The target was UDP-glucose 6-dehydrogenase from Betaproteobacteria, possibly just one domain of it: MAVKLKTRFGDLSGRHFAVWGLAFKPNTDDMREAPSRTLIADLFAAGATVTAYDPVAMDEARRIFGDEPRLSYASNSLAALDGADALIIVTEWKEFRSVDLAAVQQRLKQPVIVDGRNLFAPDSVRGQGVEYLCIGRDSRR

The starting design was a 77-residue minibinder: SAYLSPKERKREMRKVARELKRALKEGLAKLPKMREGELERMNALMKRVDEYSDEEFAAAMENMRLMVRYANKLKNA

Computed backbone of the complex, before any changes:
Amino acid sequence: MAVKLKTRFGDLSGRHFAVWGLAFKPNTDDMREAPSRTLIADLFAAGATVTAYDPVAMDEARRIFGDEPRLSYASNSLAALDGADALIIVTEWKEFRSVDLAAVQQRLKQPVIVDGRNLFAPDSVRGQGVEYLCIGRDSRR
Amino acid sequence: SAYLSPKERKREMRKVARELKRALKEGLAKLPKMREGELERMNALMKRVDEYSDEEFAAAMENMRLMVRYANKLKNA
Repeated sequence: MAVKLKTRFGDLSGRHFAVWGLAFKPNTDDMREAPSRTLIADLFAAGATVTAYDPVAMDEARRIFGDEPRLSYASNSLAALDGADALIIVTEWKEFRSVDLAAVQQRLKQPVIVDGRNLFAPDSVRGQGVEYLCIGRDSRR
Repeated sequence: SAYLSPKERKREMRKVARELKRALKEGLAKLPKMREGELERMNALMKRVDEYSDEEFAAAMENMRLMVRYANKLKNA
């Protein structure tokens, strides 16, 4: 995932990312094998910072990461977007599927979604003027 | 905090933002890209303060104060 971000944004040093999802899967706070942990560590190693939102797992993340100022927490999914270079989605929470894409455009610095869970149809998102990157295969659409 | 008027919220956030700006310039002097990125994010939050709910405002303030502590730690290391 960080490689795809570097391809799109170049040097990630000083960039800020919104991350939706921390839990391993929906309806749990379990983060033991959650891909969010690897993603966030890789972003920090690249010199980026993160604001995260998860409807359930933010207290567990606070326990795991401790007093980590490179990781901020938002009270809701849209507030996480403020000041971010892109939105990255790593847990397929049902509420993320119904997001208001106009609000995403308004709050992100650039309307870019990196979807690690294939929540959206790419053409539907792109048809609303949002750049959409699927992890693994979809880099050229 | 939770019961501040919009005007009082702006005042409090500007106060912490000024402290953060100083802390970043001193503590992240050798990390210019991170320093500038955090300043840019701080400014983005300030532009939306009038739109924040009580919970959003409290979270933004907490996150800014954490970064102040971090930058001050790096200055003194």

The site ran across the target's strands around His16, Thr49 and Ser72, and onto nearby loops rich in charged residues. The binder's second helix began with salt bridges to target Asp11, Lys109 and Asp82, while its third lay along the target from Asp67 to Ala79.

All structures and binding effects here were computed, not measured. Each mutant carried one swap and was compared with the parent, the best design up to that point.

## Mutant 1: p.Ala59His

Binder Ala59, in the third helix, only grazed target Tyr73. With histidine there, the design ranked worse. The ring rested against target Ala74, but binder Asn63 traded its hydrogen bond to the target's Tyr73 backbone for one to Ser72, and binder Met67 left target Pro69. The extra bulk may have nudged the helix.

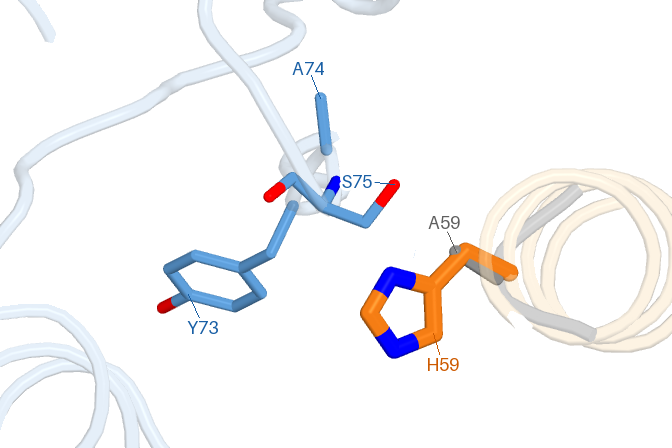
Binder p.Ala59His beside target Tyr73, Ala74 and Ser75, with the old side chain gray, the new one orange and target residues blue. These views use one predicted model apiece and draw its polar contacts as dashes; the text goes by what most predictions agree on, which may be fewer bonds.

## Mutant 2: p.Met34Ala

In the second helix, binder Met34 brushed target Gly14, Thr49 and Arg70. The alanine mutant scored above the parent and replaced it. Ala34 itself just skimmed target Ser13 and Gly14, while binder Leu66 gained target Ser72 and binder Tyr70 gained target Arg70, at the cost of some contacts elsewhere. Removing a long side chain probably let the binder settle differently.

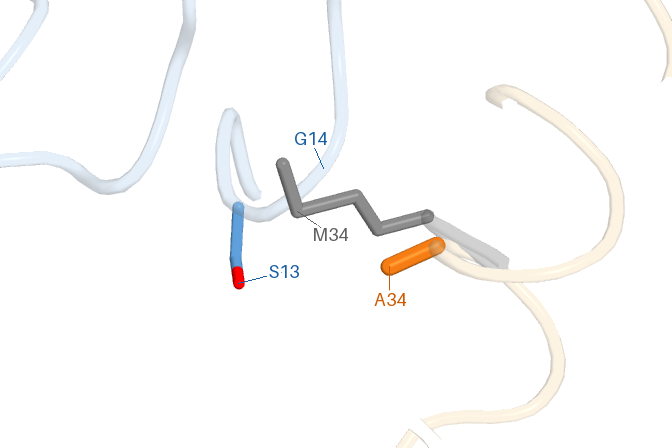
Binder p.Met34Ala near target Ser13 and Gly14, with the old binder overlaid on the new pose.

## Mutant 3: p.Glu62Gly

Binder Glu62, in the third helix, had no lasting contact with the target. Predicted affinity was nevertheless far lower with glycine. Gly62 made no steady contact either, and binder Leu66 slipped off target Ser72. Glycine tends to destabilize helices, a plausible cause, and the swap also removed a negative charge near target Arg62.

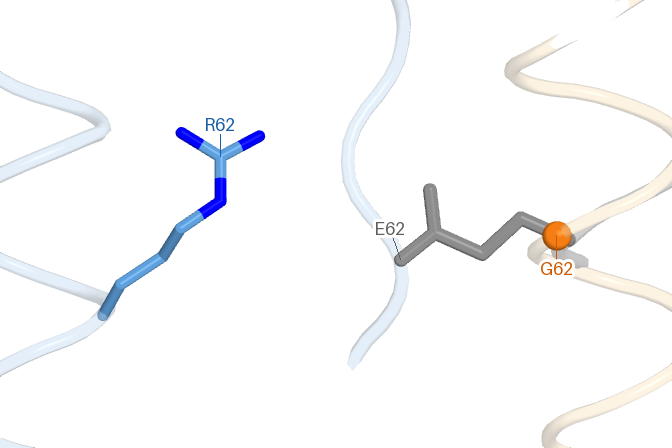
Binder p.Glu62Gly, shown with target Arg62.

## Mutant 4: p.Ala34Val

This swap put valine in place of binder Ala34, which sat lightly against target Ser13 and Gly14. It ranked better and was carried forward. Val34 nestled against target Gly14, and binder Arg48 added packing against target Asp82. Glycine has no side chain, so a compact hydrophobic group likely fitted well against its exposed backbone.

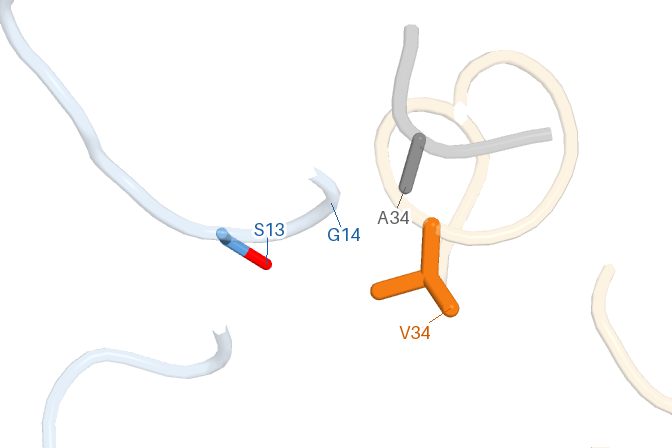
Binder p.Ala34Val next to target Ser13 and Gly14.

## Mutant 5: p.Leu66Arg

Binder Leu66 lay against target Pro69 and Ser72 from the third helix. Arginine was expected to hurt binding. It kept Ser72 and hydrogen-bonded to the target's Leu71 backbone, but gave up Pro69. The polar bond apparently did not repay the lost hydrophobic contact.

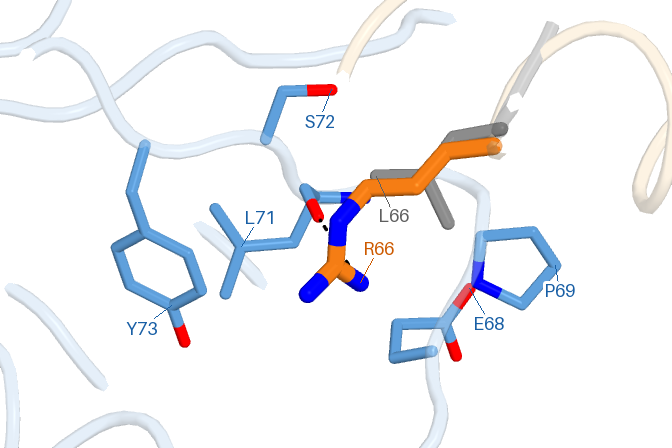
Binder p.Leu66Arg along the target stretch from Glu68 to Tyr73.

## Mutant 6: p.Glu55Ala

Early in the third helix, binder Glu55 made only glancing contact with target Ser75. The alanine version scored about level with the parent, which stayed. Ala55 touched the serine just as faintly, suggesting that the glutamate contributed little.

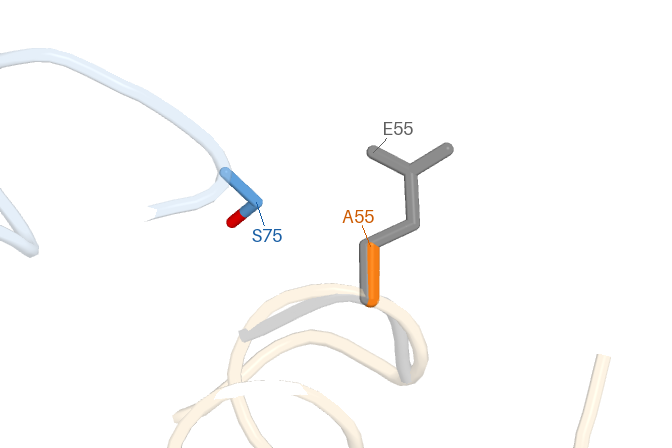
Binder p.Glu55Ala beside target Ser75.

## Mutant 7: p.Arg48Ile

Binder Arg48, in the second helix, formed a salt bridge with target Asp82 and leaned on both it and target Arg107, despite the latter's like charge. The isoleucine mutant ranked far worse. Ile48 found no stable partner, and the binder adopted a different pose, as might follow from losing an anchoring charge pair.

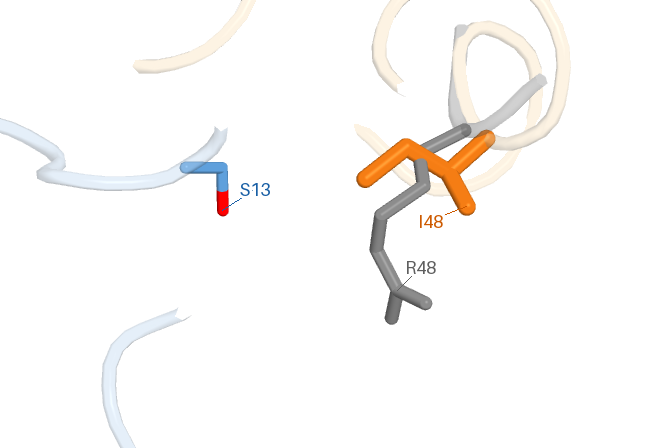
Binder p.Arg48Ile with target Ser13, the old binder overlaid on the new pose.

## Mutant 8: p.Lys33Glu

Binder Lys33, also in the second helix, was salt-bridged to target Asp11. Reversing its charge left predicted affinity much lower. Glu33 held on to nothing, and binder Arg41 lost a hydrogen bond to target His16. An attraction to the aspartate had presumably become a repulsion.

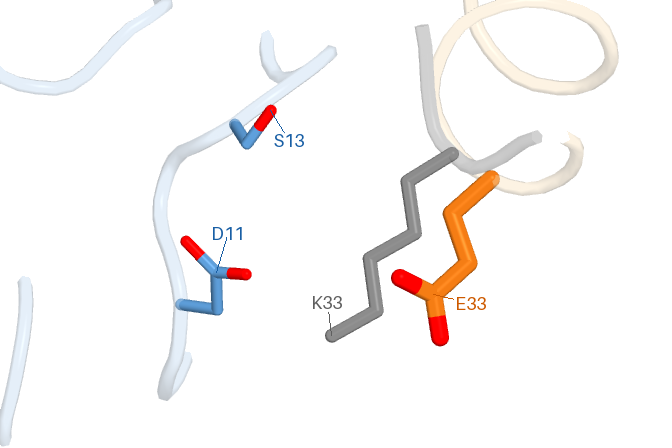
Binder p.Lys33Glu near target Asp11 and Ser13.

## Mutant 9: p.Ala59Val

In this parent, binder Ala59 skimmed target Tyr73 and Ser75. Valine scored below it. Val59 pressed against target Ala74 and Ala79, and new contacts appeared elsewhere, but the hydrogen bonds from binder Tyr52 to target Asp82 and from binder Glu56 to target Asn76 disappeared. As with histidine, a larger residue seemed to displace its neighbors.

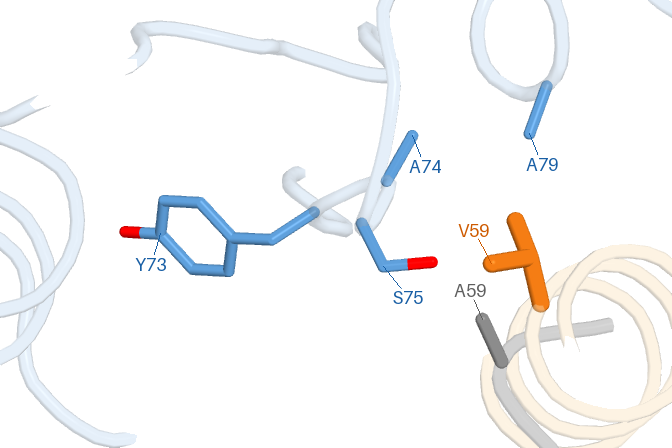
Binder p.Ala59Val among target Tyr73, Ala74, Ser75 and Ala79.

## Mutant 10: p.Leu66Val

Here valine replaced binder Leu66, which spanned target Pro69 and Ser72. Predicted affinity was essentially unchanged, and leucine was retained. Val66 reached only the proline, while binder Asn63 regained its hydrogen bond to the target's Tyr73 backbone. Hydrophobic cover for Pro69 may have been the main job of this position.

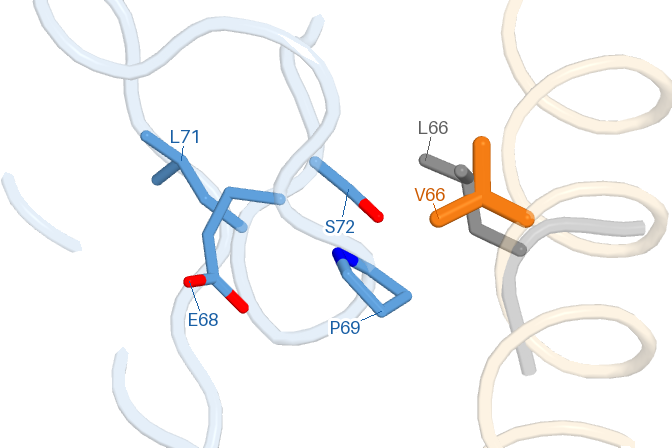
Binder p.Leu66Val with target Glu68, Pro69, Leu71 and Ser72.

## Mutant 11: p.Tyr70Phe

Binder Tyr70, in the third helix, rested on target Thr49 and Arg70. Removing its hydroxyl was expected to hurt considerably. Phe70 kept target Arg70 but exchanged Thr49 for Pro69. Binder Lys73 gained a salt bridge to target Asp67, while binder Arg48 lost packing against target Asp82. The hydroxyl may have helped seat the ring, although it had shown no steady hydrogen bond.

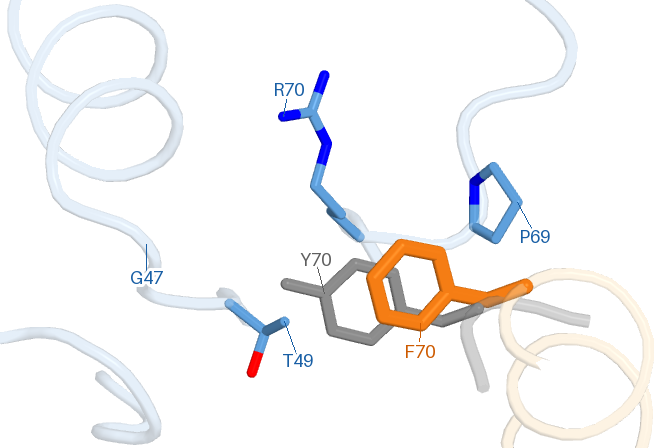
Binder p.Tyr70Phe among target Gly47, Thr49, Pro69 and Arg70.

## Mutant 12: p.Glu40Asp

From the second helix, binder Glu40 paired with target Lys109. The shorter acid ranked about the same and was not adopted. Asp40 preserved the salt bridge and also lay against the lysine, whose flexibility probably accommodated either length.

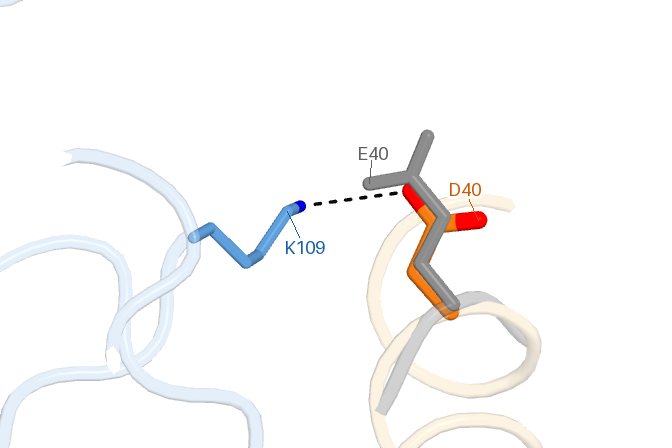
Binder p.Glu40Asp facing target Lys109.

## Mutant 13: p.Val34Tyr

Binder Val34 sat against target Gly14. With tyrosine in its place, the design scored far below the parent. Tyr34 reached both Gly14 and target Thr49, but binder Arg41, Arg48 and Leu66 each lost a contact. The large ring likely propped the surfaces apart, consistent with the earlier gain from trimming methionine.

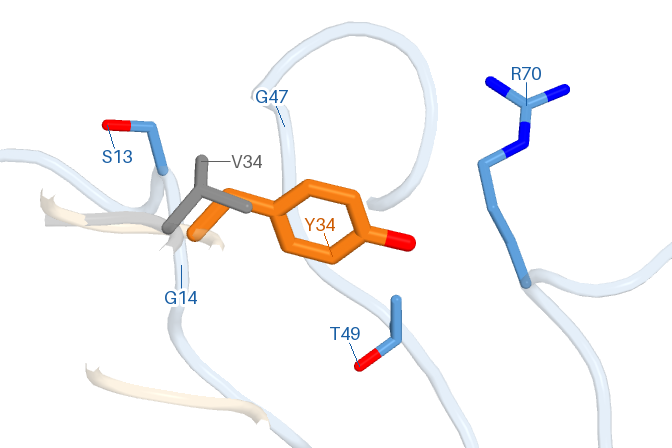
Binder p.Val34Tyr among target Ser13, Gly14, Gly47, Thr49 and Arg70.

## Mutant 14: p.Arg48Tyr

Tyrosine was tried at binder Arg48, the partner of target Asp82 and neighbor of target Arg107. Predicted affinity fell sharply. Tyr48 still touched Asp82, but had no salt bridge and no contact with Arg107. Together with the isoleucine result, this suggested that bulk could not substitute for positive charge.

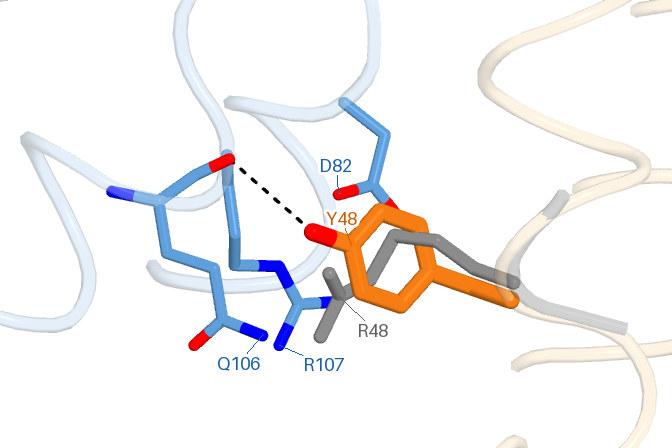
Binder p.Arg48Tyr beside target Asp82, Gln106 and Arg107.

## Mutant 15: p.Asn63Gln

Binder Asn63, midway along the third helix, lay against target Ser72. The glutamine mutant ranked better and became the parent. Gln63 kept that contact and added a hydrogen bond to target Thr51, though binder Arg48 lost some packing against target Asp82. The extra methylene probably brought the amide within reach of the threonine.

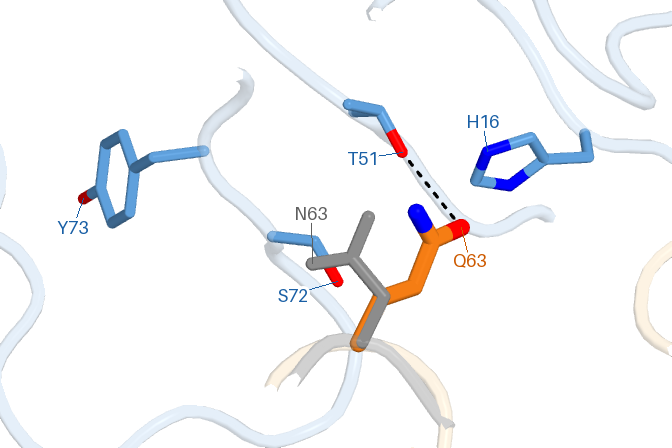
Binder p.Asn63Gln with target His16, Thr51, Ser72 and Tyr73.

## Mutant 16: p.Leu66Ala

Binder Leu66 still covered target Pro69 and Ser72. Cutting it back to alanine gave a far lower predicted affinity. Ala66 had no consistent contact, and the binder took up another pose. Valine had apparently been large enough to cover the proline, whereas a lone methyl group was not.

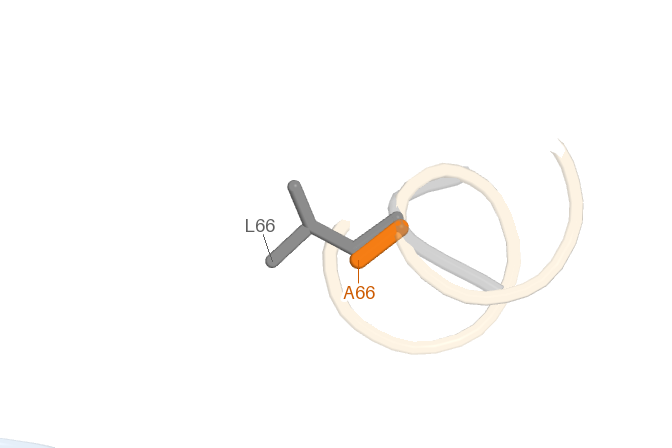
Binder p.Leu66Ala, with the old binder overlaid on the new pose and no target residue close enough to draw.

## Mutant 17: p.Lys33Leu

This swap exchanged binder Lys33, the salt-bridge partner of target Asp11, for an uncharged side chain. It ranked much worse. Leu33 lay against target His16, Thr49 and Arg70 instead. Since both leucine and glutamate fared badly, losing the charge pair was probably costly even without repulsion.

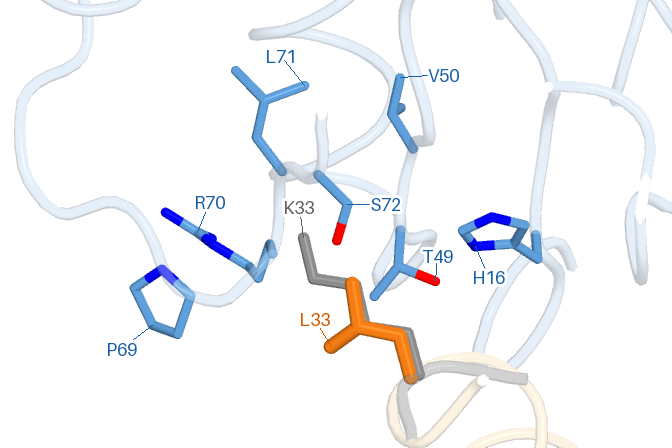
Binder p.Lys33Leu near target His16, Thr49, Pro69 and Arg70, with the old binder overlaid on the new pose.

## Mutant 18: p.Tyr70Phe

The phenylalanine swap was repeated in the Gln63 parent, where binder Tyr70 still touched target Thr49 and Arg70. Again it scored far below the parent. Phe70 retained only target Arg70. Both attempts lost Thr49, though the contacts did not fully explain so large a drop.

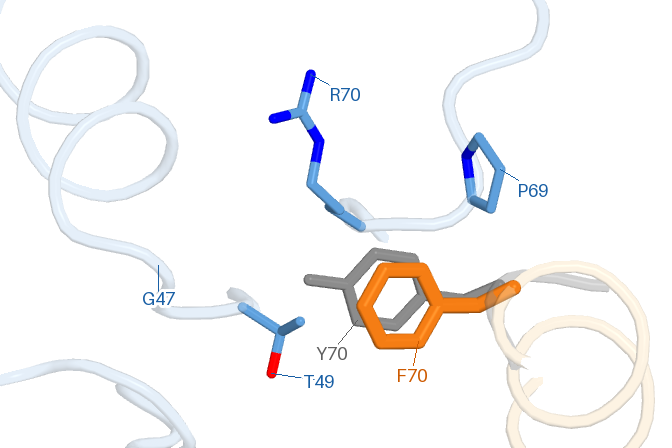
Binder p.Tyr70Phe in the Gln63 parent, with target Gly47, Thr49, Pro69 and Arg70.

## The final design

Mutant 15 was the best overall, carrying p.Met34Val (by way of alanine) and p.Asn63Gln: SAYLSPKERKREMRKVARELKRALKEGLAKLPKVREGELERMNALMKRVDEYSDEEFAAAMEQMRLMVRYANKLKNA

It ranked far better than the starting design, and its interface was predicted with confidence.

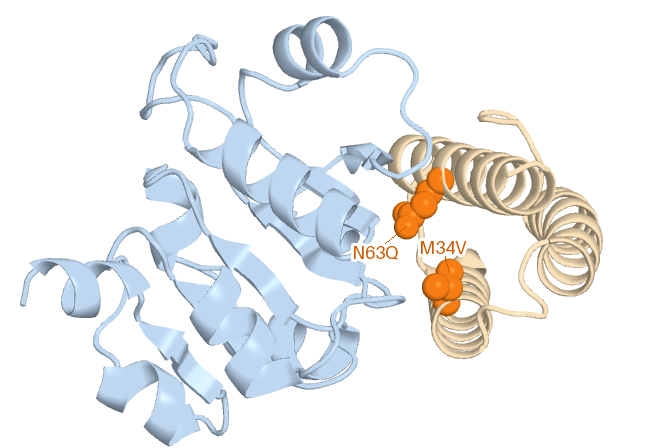
The final complex, with the target pale blue, the binder pale orange and the side chains that differ from the start as orange spheres.

## What this target wants

The predictions favored positive charges at binder Lys33 and Arg48, facing target Asp11 and Asp82, and either acid at binder position 40, facing target Lys109. They also favored a compact hydrophobe, valine, at binder position 34 against target Gly14.

On the third helix, they preferred glutamine at 63 to reach target Thr51, leucine or valine at 66 to cover target Pro69, and tyrosine at 70 against target Thr49 and Arg70. Alanine did best at 59, while 55 tolerated losing its charge. Binder Glu62, which bridged to target Arg62 in the final model, looked worth keeping.

The final model also paired binder Arg41 with target His16, binder Tyr52 with target Asp82, binder Glu56 with target Asn76 and binder Arg69 with target Asp67, though no swap tested these binder positions.

The predictions argued against removing the binder's positive charge at 33 or 48, and against bulk at 34 or 59, glycine at 62, alanine or arginine at 66, and phenylalanine at 70. Added contacts did not guarantee a better ranking, particularly when they came at the expense of existing ones.